The target was an HTH iclR-type domain-containing protein from Myxococcota.

Target sequence: MTTHKRTTSEEAIALLGSVHELSRANLPIDLGVLAGRLGWGVGRVIRVLSHLEKKGLADRGRCRLSLAGLAVATMLEASRATAAA

Starting antibody Fv, numbered sequentially along each chain: VH: DVQLQESGPSLVKPSQTLSLTCSVTGDSVSNSSWSWIRKFPGNRLEYMGYVSISGDAIYNPSLKSRISITRDTSKNQYYLDLNSVTTEDTATYYCANSNLEYWGQGTLVTVSA VL: DIVLTQSPATLSVTPGNSVSLSCRASQSILNVLHWYQQKSHESPRLLIKFASKRESGIPSRFSGSGSGTDFTLSINSVETEDFGMYFCQQSYQEIGTFGGGTKLEIK

In silico complex, binder last:
Amino acid sequence: MTTHKRTTSEEAIALLGSVHELSRANLPIDLGVLAGRLGWGVGRVIRVLSHLEKKGLADRGRCRLSLAGLAVATMLEASRATAAA
Amino acid sequence: DVQLQESGPSLVKPSQTLSLTCSVTGDSVSNSSWSWIRKFPGNRLEYMGYVSISGDAIYNPSLKSRISITRDTSKNQYYLDLNSVTTEDTATYYCANSNLEYWGQGTLVTVSA
Amino acid sequence: DIVLTQSPATLSVTPGNSVSLSCRASQSILNVLHWYQQKSHESPRLLIKFASKRESGIPSRFSGSGSGTDFTLSINSVETEDFGMYFCQQSYQEIGTFGGGTKLEIK
Repeated sequence: MTTHKRTTSEEAIALLGSVHELSRANLPIDLGVLAGRLGWGVGRVIRVLSHLEKKGLADRGRCRLSLAGLAVATMLEASRATAAA
Repeated sequence: DVQLQESGPSLVKPSQTLSLTCSVTGDSVSNSSWSWIRKFPGNRLEYMGYVSISGDAIYNPSLKSRISITRDTSKNQYYLDLNSVTTEDTATYYCANSNLEYWGQGTLVTVSA
Repeated sequence: DIVLTQSPATLSVTPGNSVSLSCRASQSILNVLHWYQQKSHESPRLLIKFASKRESGIPSRFSGSGSGTDFTLSINSVETEDFGMYFCQQSYQEIGTFGGGTKLEIK
């Protein structure tokens, strides 16, 4: 059964995190790299990235975060570091 | 430069498990997602599956849970296990990164009684 | 599953002439279509990714076009080293699929 997929918060957080991690590491960021890293098809990466773009958190064409997206990703990173400590 | 090399048996009997190893050099196996692809006689290619950076595996549904792809980060290798093979599994098997940019040389595996 | 249909199955061409190879997807895959070359006794070689982006080191005589369901690989002025198999592949899905291939052979 084919349905229109909605983007979940978990997917949005995962993609935000992956783009941020690659950015910080100065590693290549493109649709294929993100797909392989997340274990997703490129179609799913595009859908989730488009969702982030609608929220003002990413630039789909350039596979990078906006300033707002960077702020969110940094905040999520800090939350993970505190929980792991 | 990333290099991949397949190794394993060239002949497997029907009903047995085909087990192959891919040795990766030039990158850590934990830094990328890694796949297995096969080419049947007659030039038909099939993407078998991949192991993601997290260690989870994604499989082609046509392989009906016969397939297992795993990795060993300490040896910088990843593996294919294909259970209950038949002569229809005769193919050249390739390891590659999940984006299919880097390929091993391929290894012919014949399934024959 | 997304089926990729390549045509023609075989293309006979005299070196110096130009050719176009077709790949049709059973449903839209946006531009998530890649082209590979495989010569005898070699592994596949990525030529074009995302329909039109030539991979580093690939001669400019190779170009790709299309989106949605219809895609074309063009080779201007075919050289003798270009003969072999050509495959399209989609990675829109988590497990991508390949076309059946086009054999490019000397006329």

No binder was made or assayed; all structures and binding effects were computed.

## Mutant 1

The starting template received light-chain Phe50Val and Ser91Trp. Phe50 had rested against target Leu31, and Ser91 had formed a backbone hydrogen bond with target Val42. Predicted engagement weakened. No reliable pose emerged; lost aromatic packing or crowding by tryptophan may have been responsible.

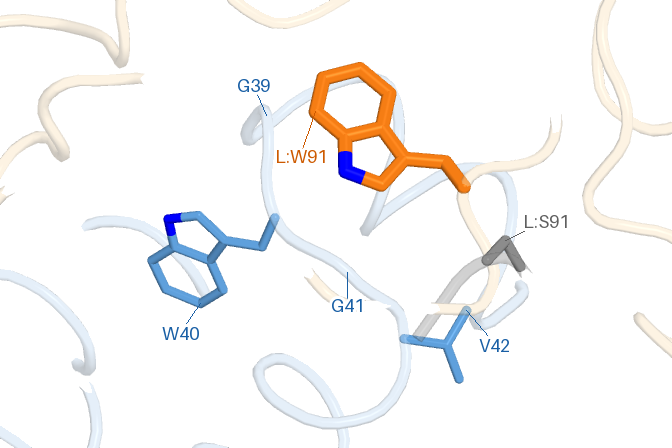
Light-chain Ser91Trp near target Gly39 to Val42, with the old side chain gray, the new one orange and the target blue. Here and below, any dashes link polar atoms that lie close in one sampled model; the description keeps to bonds found in a majority of the models.

## Mutant 2

Heavy-chain Ser33Ala and light-chain Tyr92Thr replaced residues lying against target Gly36 and Gly43, respectively; Tyr92 had also made backbone hydrogen bonds with target Val42 and Gly43. The predicted effect on binding was neutral. In a different pose, Ala33 grazed target Gly39 and Thr92 met target Ile46, perhaps offsetting the lost bonds.

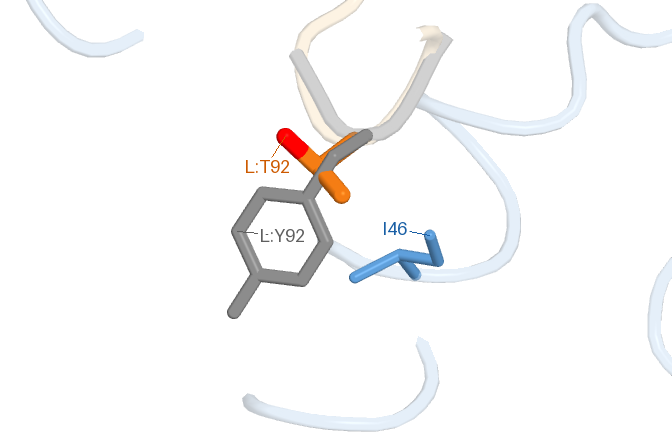
Light-chain Tyr92Thr near target Ile46, with the old binder superposed on the new pose.

## Mutant 3

Light-chain Leu30Tyr and Phe50Asn altered a marginal contact with target Ile46 and the packing against target Leu31. Predicted affinity fell. The complex could not be modelled with confidence. As in mutant 1, the Phe50 ring was gone, suggesting a need for its nonpolar surface, although neither mutant isolated it.

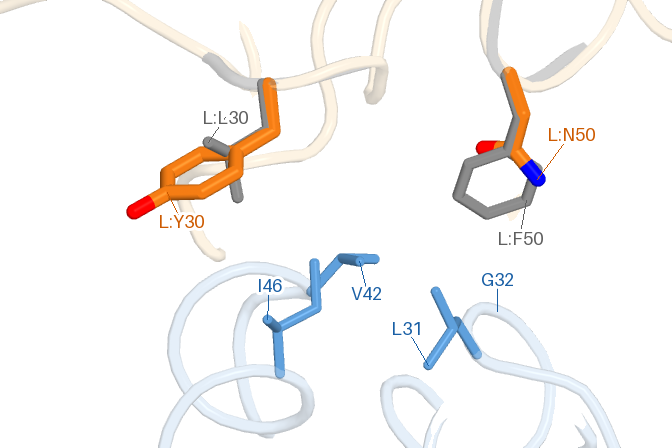
Light-chain Phe50Asn and Leu30Tyr superposed on the earlier pose, near target Leu31, Gly32, Val42 and Ile46.

## Mutant 4

Light-chain Tyr92Phe and Glu94Asp were combined. Tyr92 had bonded to the backbone of target Val42 and Gly43, while Glu94 had lain against target Trp40 and formed a salt bridge with target Arg44. The mutant outperformed the template in the prediction and replaced it. Phe92 and Asp94 kept these contacts, and Asp94 added a hydrogen bond to the target Gly41 backbone. The shorter acid may have fitted this loop better, though the mutations were not separated.

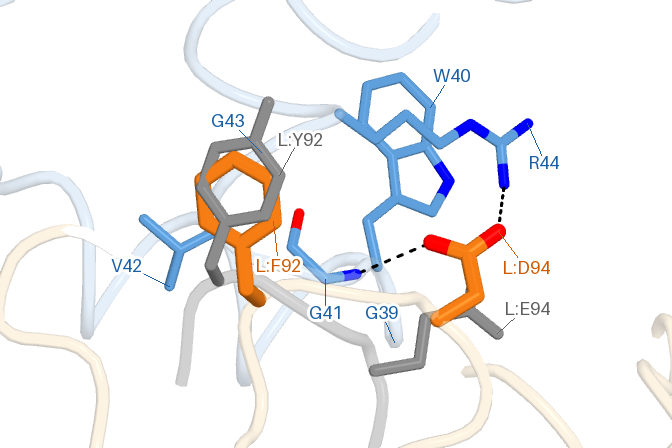
Light-chain Tyr92Phe and Glu94Asp beside target Gly39 to Arg44.

## Mutant 5

Heavy-chain Ser33Ala and Ile53Tyr both affected target Arg37: Ser33 now hydrogen-bonded to its backbone, and Ile53 packed against it. Modelled recognition improved, and both mutations were carried forward. Ala33 formed a backbone hydrogen bond with target Gly36 and Tyr53 reached target Leu38, although light-chain Asp94 lost its packing on target Trp40. A small residue may have let the backbones approach while the ring covered a nonpolar patch.

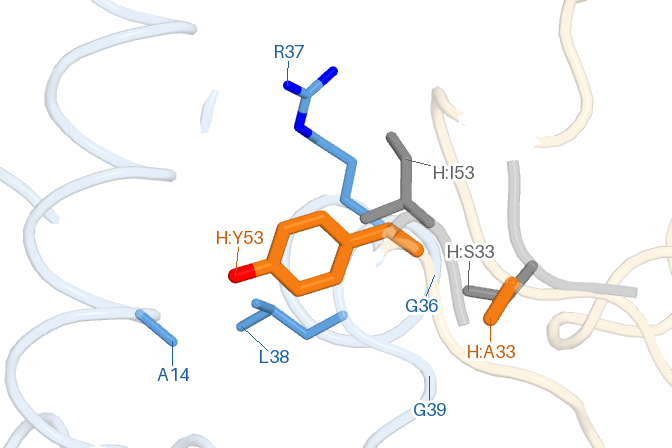
Heavy-chain Ser33Ala and Ile53Tyr near target Ala14 and Gly36 to Gly39.

## Mutant 6

Heavy-chain Asn99Asp was paired with light-chain Val32Leu. Asn99 had hydrogen-bonded to the target Gly32 backbone, and Val32 had contacted target Val42. The mutant was predicted to perform far worse than the template. It had no dependable pose. Aspartate cannot donate a hydrogen bond to a backbone carbonyl as asparagine can, and the larger leucine may also have crowded the interface.

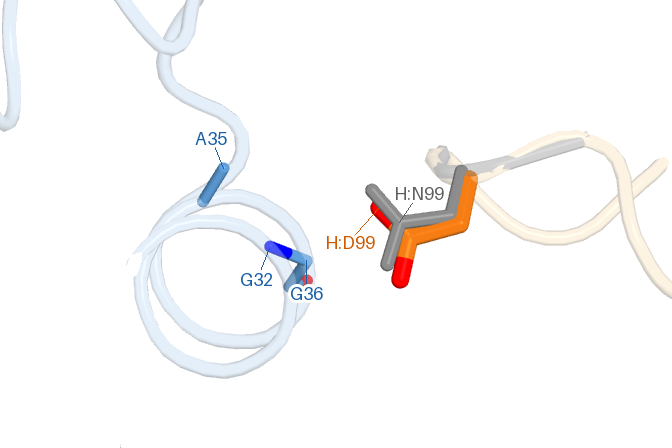
Heavy-chain Asn99Asp superposed on the earlier pose, near target Gly32, Ala35 and Gly36.

## Mutant 7

Heavy-chain Tyr53Val and light-chain Phe92Leu removed the rings lying against target Leu38 and Gly43. Computed engagement declined. Val53 contacted target Arg37 instead, while Leu92 retained the packing and backbone bonds of Phe92. The visible change pointed to position 53, but leucine may also have covered the glycine less well.

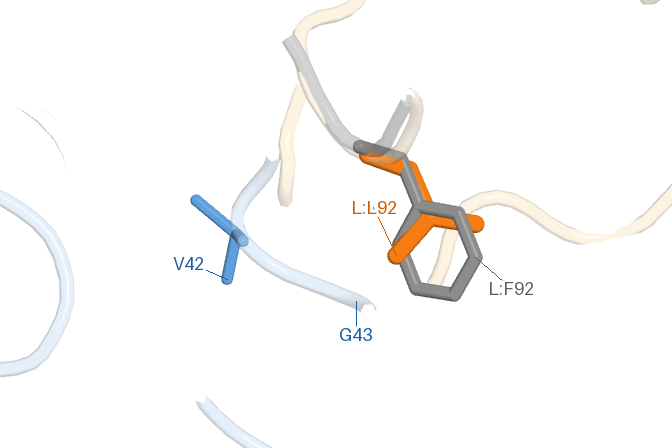
Light-chain Phe92Leu beside target Val42 and Gly43.

## Mutant 8

Heavy-chain Ser98Gln and Asn99Thr replaced residues hydrogen-bonded to the backbone of target Gly36 and Gly32, respectively. The binding prediction was unfavorable. Gln98 only brushed target Trp40, Thr99 made no stable contact, and heavy-chain Ala33 lost its bond to target Gly36. New packing and a hydrogen bond between heavy-chain Tyr53 and target Arg37 apparently did not compensate.

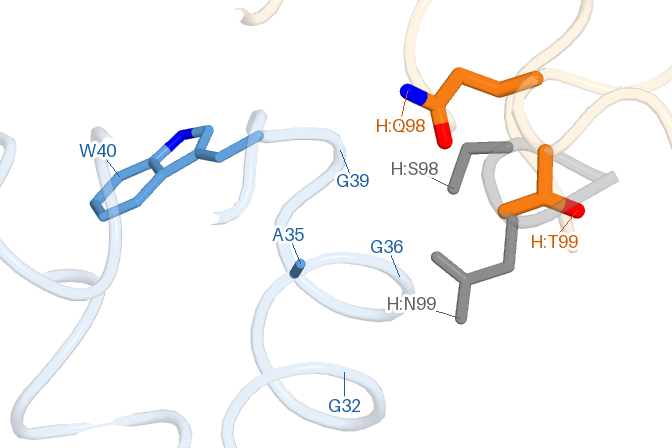
Heavy-chain Ser98Gln and Asn99Thr near target Gly32, Ala35, Gly36, Gly39 and Trp40.

## Mutant 9

Heavy-chain Tyr50Arg and Ser98Asp were introduced. Tyr50 had packed against target Gly39 and bonded to its backbone; Ser98 had bonded to target Gly36. Predicted affinity was essentially unchanged, and the template was kept. Arg50 preserved the Gly39 contacts despite approaching the like-charged target Arg44, and Asp98 made only faint contacts. The Ser98 bond therefore appeared dispensable.

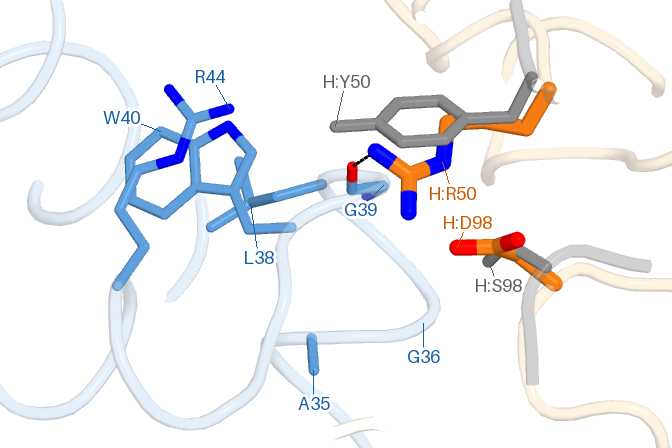
Heavy-chain Tyr50Arg and Ser98Asp near target Ala35, Gly36, Gly39, Trp40 and Arg44.

## Mutant 10

Heavy-chain Tyr53Trp and Ser98Asn changed the residues contacting target Leu38 and the target Gly36 backbone. The mutant fell far behind the template in predicted binding. Trp53 lay against target Arg37 instead, and Asn98 made faint contacts like those of Asp98. The bulkier ring may have fitted poorly, but the contacts did not explain so large a loss.

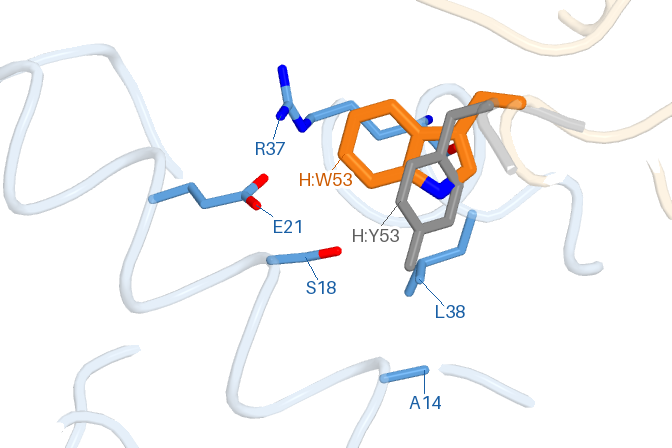
Heavy-chain Tyr53Trp near target Ala14, Ser18, Glu21, Arg37 and Leu38.

## Mutant 11

Heavy-chain Ser32Trp and Ser98Tyr replaced serines that had packed against target Arg37 and bonded to target Gly36, respectively. Recognition was predicted to improve, and this mutant became the template. Trp32 covered target Val33, Gly36 and Arg37. Tyr98 lay across target Ala35, Gly36, Gly39 and Trp40 and hydrogen-bonded to the target Gly41 backbone. Glycines leave the backbone exposed, which probably suited flat rings.

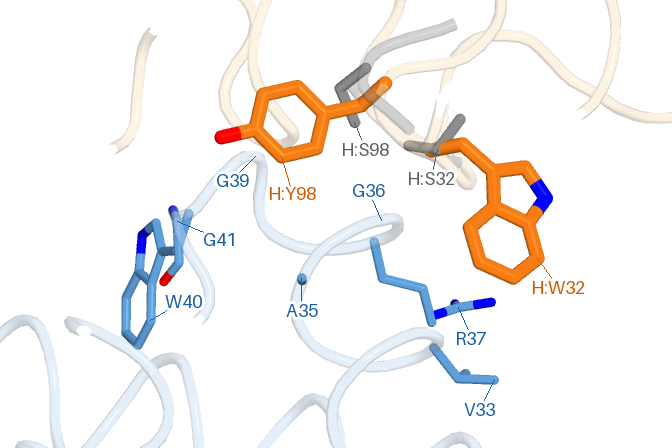
Heavy-chain Ser98Tyr and Ser32Trp near target Val33, Ala35 to Arg37 and Gly39 to Gly41.

## Mutant 12

Heavy-chain Trp32Glu and Tyr53Gln removed the ring over target Val33, Gly36 and Arg37 and the ring now touching target Ala14 and Leu38. In the model, the mutant performed on par with the template and was not adopted. Glu32 skimmed Gly36 and Arg37, and Gln53 packed against Arg37. Neither ring seemed essential here, possibly because heavy-chain Tyr98 remained.

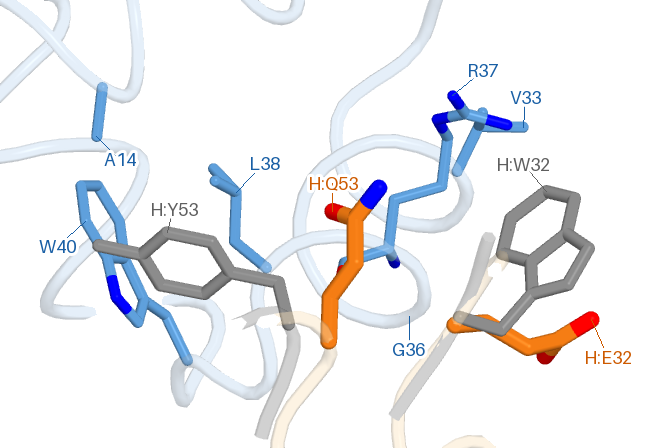
Heavy-chain Tyr53Gln and Trp32Glu near target Ala14, Val33 and Gly36 to Leu38.

## Mutant 13

Heavy-chain Trp32Asn was combined with light-chain Asp94Tyr. Trp32 had covered target Val33, Gly36 and Arg37, while Asp94 had bonded to target Gly41 and paired with target Arg44. Predicted engagement dropped sharply. Asn32 had no persistent contact, and Tyr94 only packed against target Trp40. The pose shifted, creating some contacts but breaking others, including the heavy-chain Ala33 backbone bond. Since Trp32 had been replaceable in mutant 12, losing the acid was the likelier cause.

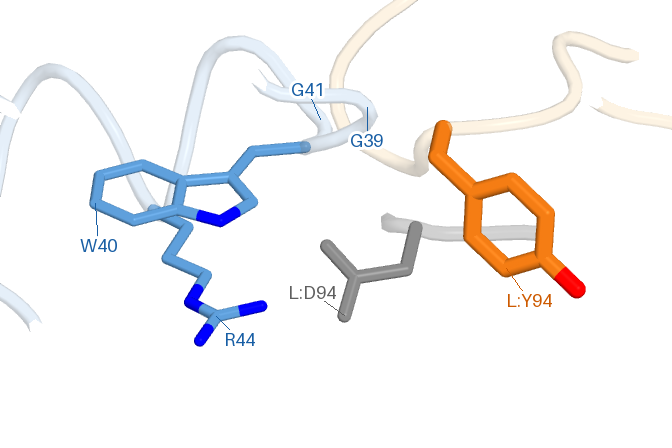
Light-chain Asp94Tyr near target Gly39, Trp40, Gly41 and Arg44.

## Mutant 14

Heavy-chain Asn31Asp and Asn99Gln altered a slight contact with target Arg37 and the hydrogen bond to target Gly32. The computed effect was neutral, so the template stayed. Asp31 remained peripheral, and heavy-chain Tyr53 left target Ala14. Gln99 kept the bond and packed against target Gly32 and Gly36, suggesting that either amide could serve.

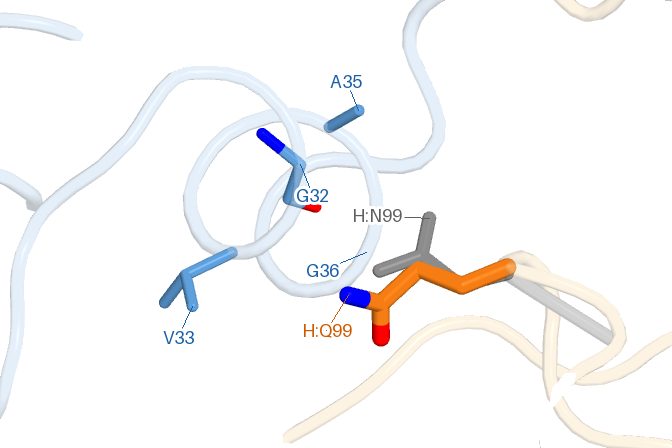
Heavy-chain Asn99Gln near target Gly32, Val33, Ala35 and Gly36.

## Mutant 15

Heavy-chain Tyr98Lys replaced the ring spanning target Ala35, Gly36 and Gly39 to Gly41, and light-chain Leu30Ile altered a marginal contact with target Ile46. Predicted affinity held level, and neither mutation was kept. Lys98 packed against target Gly39 and Trp40 without the Gly41 bond, Ile30 remained marginal, and heavy-chain Tyr53 traded target Ala14 for Arg37. Lysine's long aliphatic segment may have partly substituted for the ring.

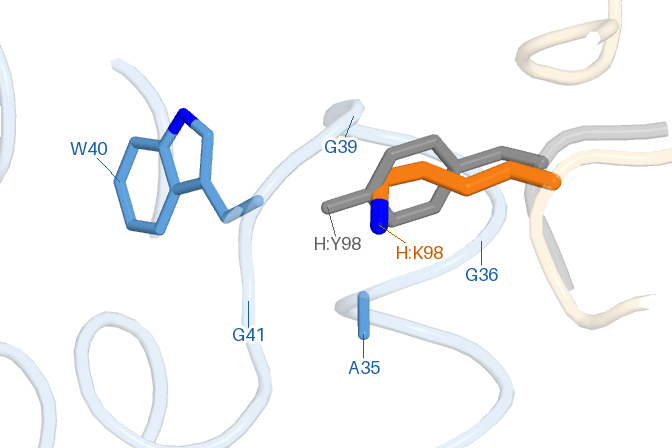
Heavy-chain Tyr98Lys near target Ala35, Gly36 and Gly39 to Gly41.

## Mutant 16

Heavy-chain Trp32Gly removed the ring over target Val33, Gly36 and Arg37, while heavy-chain Leu100Phe changed a residue with no lasting target contact. The mutant matched the template in predicted binding and did not replace it. Gly32 merely grazed target Gly36 and Arg37, Phe100 made no stable contact, and heavy-chain Tyr53 left target Ala14. The tryptophan again appeared to contribute less than its contacts implied.

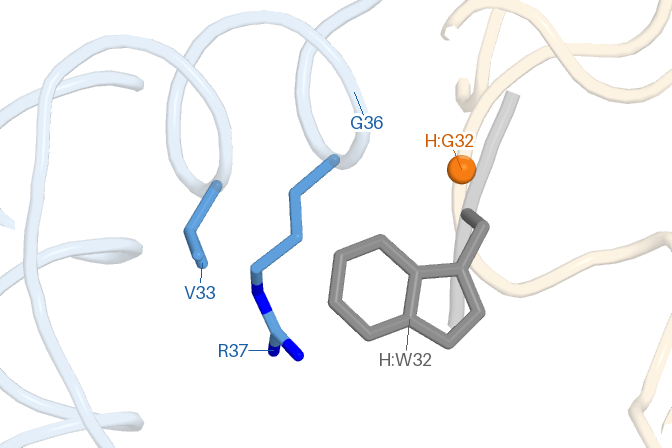
Heavy-chain Trp32Gly near target Val33, Gly36 and Arg37.

## Final design and target preferences

Mutant 11 was the best design, carrying heavy-chain Ser32Trp, Ser33Ala, Ile53Tyr and Ser98Tyr with light-chain Tyr92Phe and Glu94Asp. Its predicted binding far exceeded that of the starting antibody, with moderate confidence in the interface.

Final sequence: VH: DVQLQESGPSLVKPSQTLSLTCSVTGDSVSNWAWSWIRKFPGNRLEYMGYVSYSGDAIYNPSLKSRISITRDTSKNQYYLDLNSVTTEDTATYYCANYNLEYWGQGTLVTVSA VL: DIVLTQSPATLSVTPGNSVSLSCRASQSILNVLHWYQQKSHESPRLLIKFASKRESGIPSRFSGSGSGTDFTLSINSVETEDFGMYFCQQSFQDIGTFGGGTKLEIK

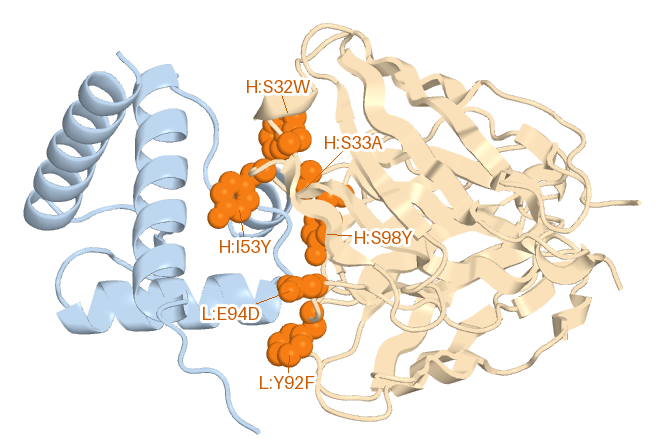
The final complex, with the target pale blue, the binder pale orange and side chains differing from the start as orange spheres.

The predictions favored close contact with the exposed backbone of target Gly32 to Gly43, together with a salt bridge to target Arg44. Because mutations came in pairs, individual preferences remained inferences.

On the light chain, they favored aspartate at 94 for target Gly41 and Arg44, phenylalanine at 92 against target Gly43, and retention of Val32, Phe50 and Ser91 around target Val42. On the heavy chain, they favored alanine at 33, an amide at 99 for target Gly32, and tyrosine or arginine at 50 for target Gly39. Heavy-chain Trp32, Tyr53 and Tyr98 belonged to the best combination, although each could be replaced in some mutant without predicted loss.

The changes to avoid, each seen in a mutant predicted to bind less well, were removing the light-chain acid at 94 or ring at 50, enlarging light-chain 32 or 91, losing the heavy-chain amide at 99, and placing valine or tryptophan at heavy-chain 53.